Side-chain changes in a minibinder against a plant UDP-glycosyltransferase

A phenylalanine on a strand of the target, a UDP-glycosyltransferase from Pentapetalae, lay at the centre of the site, where a helix and a strand of a 79-residue minibinder converged. Nothing was measured in a laboratory; the structures and the effect of every change were computed.

Target sequence: MACEQRKIKVFMFPWLAHGHISPFLELAKTLSSRNFMVYLCSTAVNLSCIKRRLTEKDANSIQLVELHVPTLPGLPPNCHTTKNLPPHLMPTLKKAFDWSSHNFSKMLKTLKPDLLIYDTIQPWAPIIASKHDIPAVVFISTSATMTSYMFDRYHNPGTDFVIRYAYV

Starting binder: DLSGSQIFDLLVPVFEEFLRKQAQAKIEAAEAKGEDVDLDFEFKFEYFYVNGAIHRLTVTIDVNGEETIYTLTRNPNDN

Computed backbone of the complex, before any changes:
């Protein structure tokens, strides 16, 4: 008997950098294709850019939600992003982001997602989610180039494998 | 009615599909630059268990020596 009644609601909370937002958005698109509902959270300036990257189909299952970040001296709302941000303002942006934690908590109370997927930048986010009984998962994306892998391309094309580890 | 562990179990196949899509996109990008990707395309999946339950999934995608690593990890305080 199929018992699917409602979509699992996922709140996605990447850092304010597009290099972090882009992998979160691609994961959101995959979730939406599998009957999940996604709330993708960022600042207004970032969301305006993200909105252009959504198709009409995506918009049915990915809802953009605004994080209200306080306006601090030297950091107007159009600078609530890492894009083109002068390096000396990065600590101010991080402070404003951390001070938005109570607004984040209110969003969780209102939206009542089933899961938080968050970034390493905000260690307070899973703590707040736990107070709302919302399980949390950190999603990390990195990239590197390895010379040893170039040597393997001539000997082992197209190899897939699985490795398992146990933590205590 | 779903626990954090049950929700994470539902995420595993989604994350695996996401990673296959990222790998395909990297192959297509390399081909658009005229690179030969038939020779060097690897996935590595690492499943990490705590007390018999999956806790983290790490996937490494290597296309022509350009490595990308994606990790999904449960909060250790969740049940």
């Amino acid at each position: 008997m199929a018992c699917e009644q409602r979509k699992i609601k996922v709140f996605m909370f990447p850092w304010l950098a597009h290099g972090h937002i882009s992998p979160f958005l691609e994961l959101a698109k995959t979730l939406s294709s599998r009957n999940f509902m996604v709330y993708l959270c960022s600042t207004a300036v970032n969301l305006s850019c993200i909105k252009r990257r959504l198709t009409e189909k995506d918009a049915n299952s990915i809802q953009l939600v605004e994080l209200h970040v306080p306006t601090l001296p030297g950091l107007p709302p159009n600078c609530h992003t890492t894009k083109n941000l002068p390096p000396h303002l990065m600590p101010t942006l991080k402070k404003a982001f951390d001070w938005s934690s109570h607004n984040f908590s209110k969003m969780l109370k209102t939206l009542k997602p089933d899961l938080l997927i968050y970034d390493t930048i905000q260690p307070w986010a899973p703590i707040i989610a736990s107070k709302h009984d919302i399980p949390a998962v950190v999603f990390i994306s990195t990239s590197a180039t390895m010379t040893s892998y170039m040597f393997d391309r001539y000997h082992n094309p197209g190899t897939d494998f699985v490795i398992r580890y146990a933590y205590v | 009615d779903l626990s954090g562990s049950q929700i994470f179990d539902l995420l595993v196949p989604v994350f695996e599909e996401f990673l296959r899509k990222q790998a395909q996109a990297k192959i297509e990008a390399a081909e658009a630059k005229g690179e030969d990707v038939d020779l060097d395309f690897e996935f590595k999946f690492e499943y990490f268990y705590v007390n018999g339950a999956i806790h983290r999934l790490t996937v490494t995608i290597d296309v022509n020596g350009e490595e990308t690593i994606y990790t999904l990890t449960r909060n250790p305080n969740d049940n």

That phenylalanine, target F139, touched binder F15, F18, Y70 and L72. The binder's third strand paired with the target strand through backbone hydrogen bonds, while its first helix covered the adjoining, largely hydrophobic surface. Each mutant was made from and compared with the current lead, initially the starting binder.

I69L changed a third-strand residue whose backbone hydrogen-bonded to that of target T142. The prediction was that it probably made no real difference to affinity. Leucine kept the bond, which does not involve the side chain, and the change was not retained.

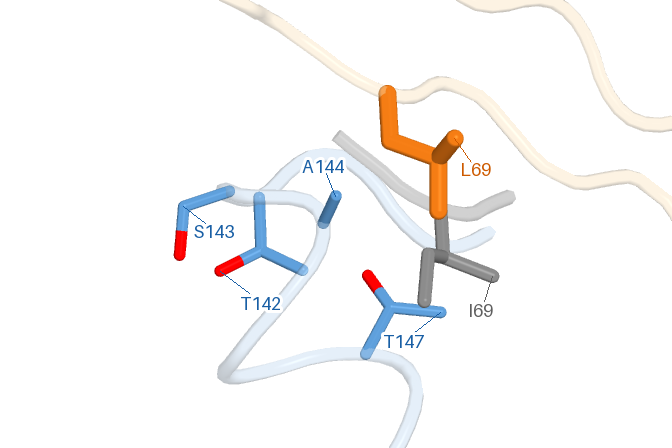
Binder change I69L near target T142, S143, A144 and T147, with the old side chain gray, the new one orange and target residues blue. Throughout, dashed lines are the polar contacts of just the one model drawn; the text follows the consensus of the predictions, so the two can differ.

T73E, farther along that strand, replaced a threonine paired with the backbone of target V138. Its predicted effect on binding, judged against the current lead, was an improvement, and it was carried forward. Glutamate made the same bond, and the binder shifted on the target. The contacts alone did not explain the gain.

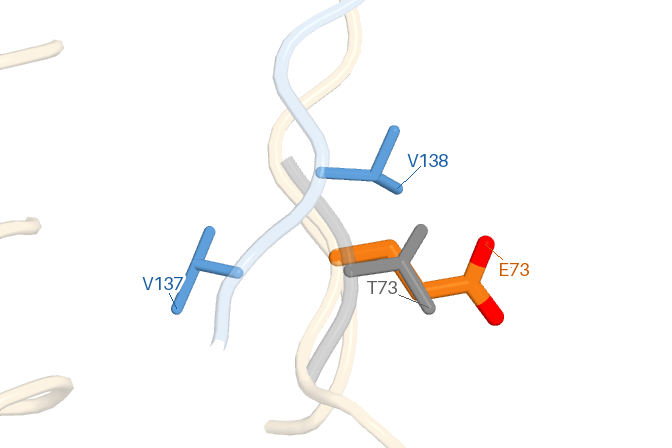
Binder change T73E near target V137 and V138.

I7L altered a first-helix residue that rested against target D114 and L115. Predicted affinity was essentially unaltered. Leucine instead met target I8 and P135; binder L2 lost target I8, while binder E17 and R56 gained packing against target R34 and F151, respectively. These exchanges may have balanced, and I7 stayed.

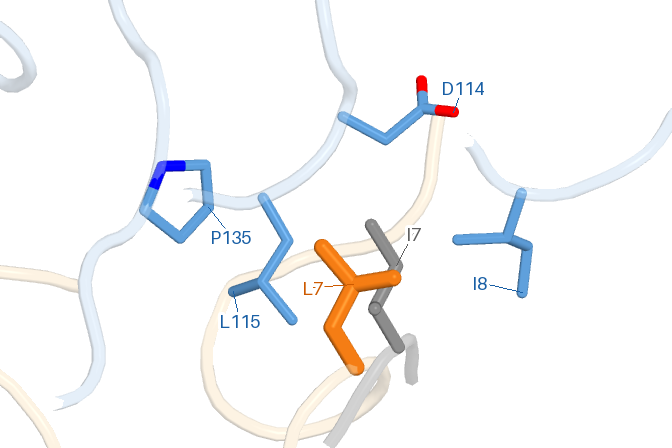
Binder change I7L near target I8, D114, L115 and P135.

T71I replaced a third-strand threonine whose backbone bonded to that of target I140. This mutant was predicted to bind more strongly than the current lead and took its place. Isoleucine preserved the bond and also packed against I140, while binder F15 gained contact with target L27. Exchanging a hydroxyl for hydrocarbon probably suited the nonpolar neighbour while keeping the β-branching that strands favor.

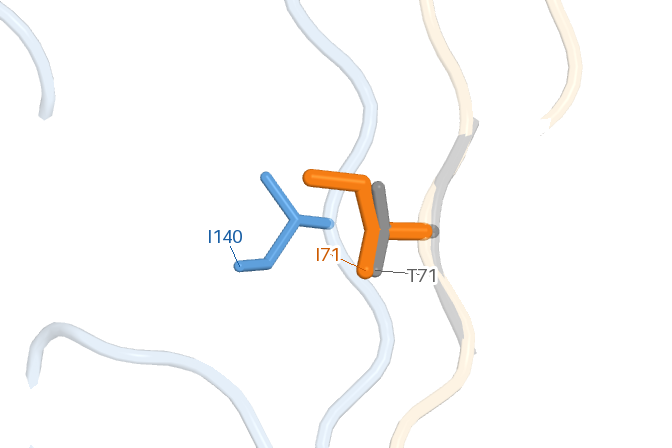
Binder change T71I beside target I140.

S5A, made on the T71I+T73E lead, changed a first-helix serine with no consistent target contact. It did not appreciably change modelled binding. Alanine was no more engaged, which probably explained the result.

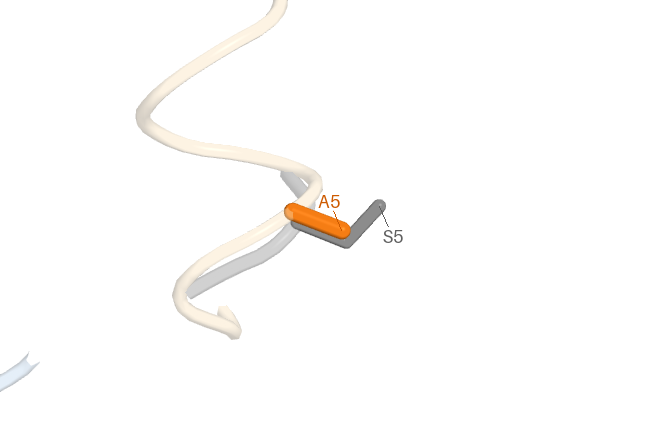
Binder change S5A, with no target residue close enough to show.

K21E reversed the charge of a first-helix residue that only grazed target T30. In the prediction, the mutant looked equivalent to the current lead. Glutamate formed a hydrogen bond to T30, but such a bond may do little more than replace one with water. K21 was kept.

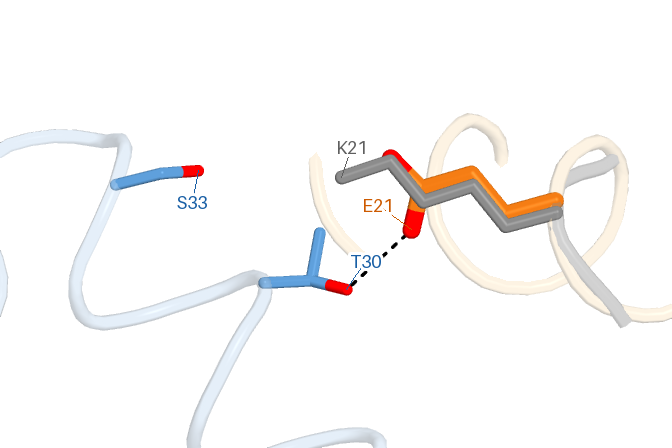
Binder change K21E near target T30 and S33.

D1S removed an acidic side chain from the binder's N-terminus, which had no stable partner on the target. The computed result suggested no real difference in affinity. Serine found no partner either, consistent with a position outside the interface.

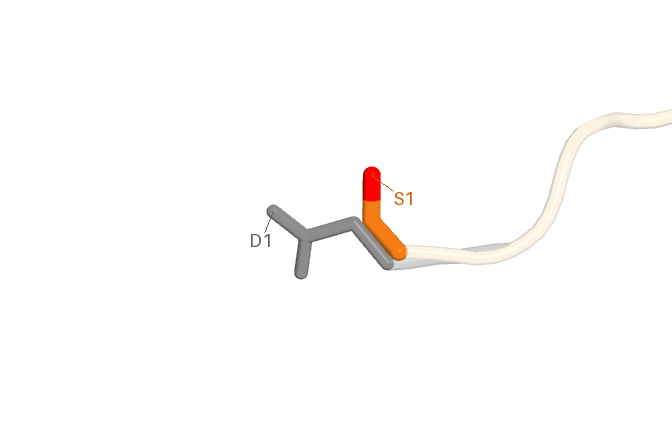
Binder change D1S, with no target residue within drawing range.

D40G replaced a binder loop aspartate that lacked any persistent contact with the target. Its predicted effect on binding was neutral. Glycine also stayed clear, so any added flexibility seemed unimportant to the interface.

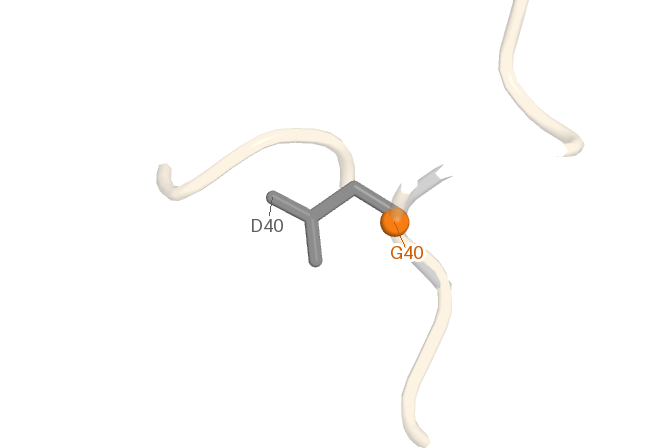
Binder change D40G, with no target residue near enough to appear.

I7L was tried again, now on T71I+T73E, where the isoleucine still lay against target D114 and L115. Expected affinity was about the same. Leucine again moved to target I8 and P135, while binder L11 gained packing against target V137 and binder E17 against target R34. This patch apparently accepted either arrangement, and the current lead stood.

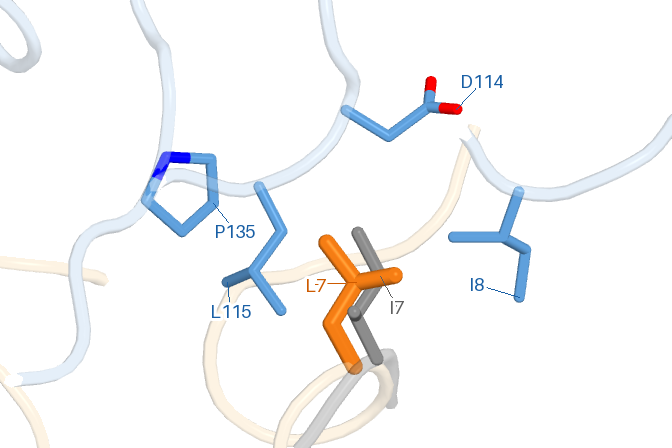
Binder change I7L among target I8, D114, L115 and P135.

E73Q neutralized the third-strand glutamate paired with the backbone of target V138. The mutant was predicted to bind comparably to the current lead, which kept E73. Glutamine preserved the backbone bond. The earlier gain over threonine therefore probably owed less to negative charge than to the length or shape that glutamate and glutamine share.

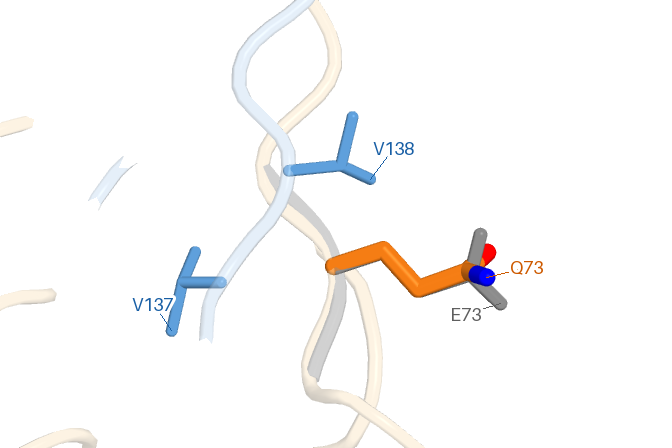
Binder change E73Q near target V137 and V138.

I71V shortened the strand residue that both hydrogen-bonded to and packed against target I140. It left computed binding much as it was, and I71 remained. Valine kept both interactions, although binder I69 lost contact with target T147. Because valine resembles threonine with a methyl in place of the hydroxyl, the result suggested that nonpolar character mattered here more than size.

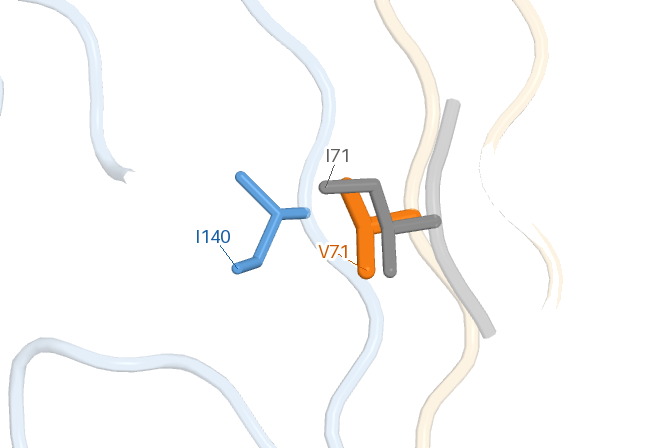
Binder change I71V beside target I140.

I69Y placed an aromatic ring where isoleucine bonded to the backbone of target T142 and touched T147. As modelled, the mutant looked neither better nor worse. Tyrosine retained those interactions and also reached target A144. With leucine tolerated earlier, this position seemed to contribute mainly through its backbone.

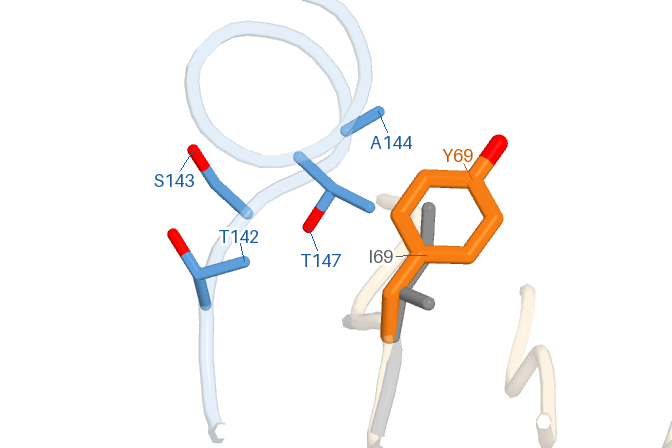
Binder change I69Y near target T142, S143, A144 and T147.

L72I moved the branch point of a third-strand side chain lying against target V137 and F139. The prediction indicated little or no difference in affinity. Isoleucine touched the same residues, while binder L11 gained target V137 and binder F15 lost target L27. Either isomer probably filled the space adequately.

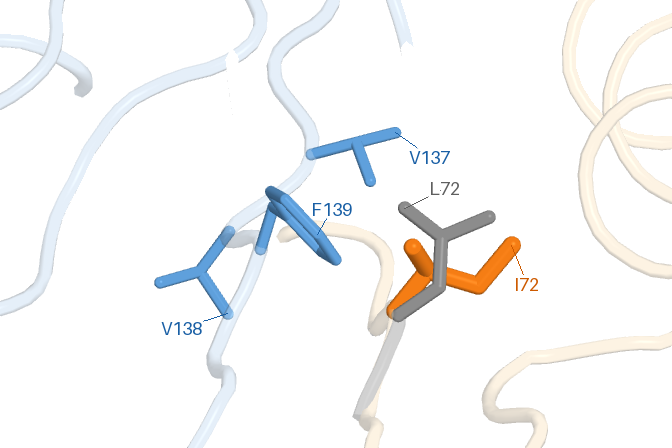
Binder change L72I near target V137, V138 and F139.

N75D added a charge in the binder's C-terminal loop, where asparagine leaned on target A136 and shared a backbone hydrogen bond with it. Judged against the current lead, the computed effect was neutral. Aspartate kept both interactions, hydrogen-bonded to target Y118 and touched target P126. The cost of drawing a carboxylate out of water may have offset these additions.

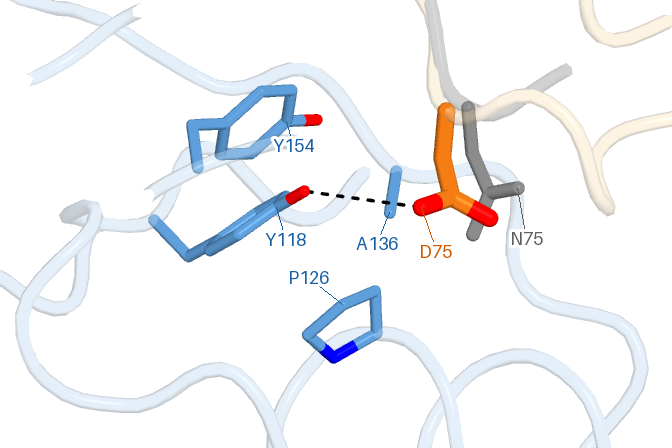
Binder change N75D near target Y118, P126, A136 and Y154.

V14Q put a polar side chain in the first helix, where valine nestled among target T30, L31, R34 and F36. Predicted affinity was effectively unaltered. Glutamine held only L31 and F36, while binder L11 gained contact with target L31, possibly compensating for the lost packing.

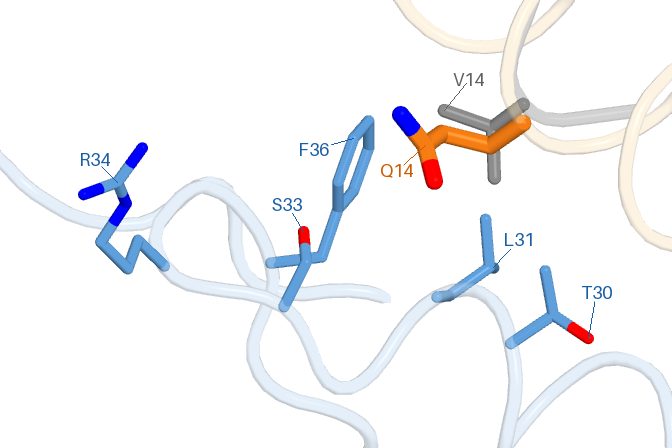
Binder change V14Q near target T30, L31, S33, R34 and F36.

The best design overall was T71I+T73E, with no other change carried forward. It was predicted to bind far better than the starting binder, and its interface was modelled with confidence.

Final binder: DLSGSQIFDLLVPVFEEFLRKQAQAKIEAAEAKGEDVDLDFEFKFEYFYVNGAIHRLTVTIDVNGEETIYILERNPNDN

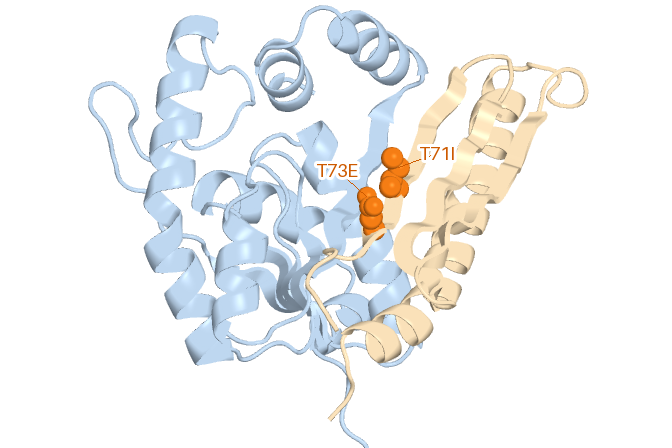
The final complex, with the target pale blue, the binder pale orange and the side chains changed by T71I+T73E as orange spheres.

The predictions favored a binder that paired along the target strand and covered the neighbouring hydrophobic surface. Binder E67, I69, I71, E73 and N75 made backbone hydrogen bonds with target A144, T142, I140, V138 and A136, respectively. Binder F15, F18, Y70 and L72 surrounded target F139, binder I7, F8, L11 and V14 extended the nonpolar packing, and binder E17 formed a salt bridge with target R34. The aromatic residues and E17 were never varied, so their importance was inferred from structure alone.

The clearest predicted preferences were for a nonpolar, β-branched side chain at binder position 71, either isoleucine or valine, and a longer polar one at 73, either glutamate or glutamine. Threonine was the residue to avoid at both. Binder positions 7, 69 and 72 accepted the hydrophobic alternatives tried, and 14 accepted glutamine. The predictions offered no clear reward for the changes away from the interface at 1, 5 and 40, or for the extra hydrogen bonds at 21 and 75, so a new contact did not by itself make a better design.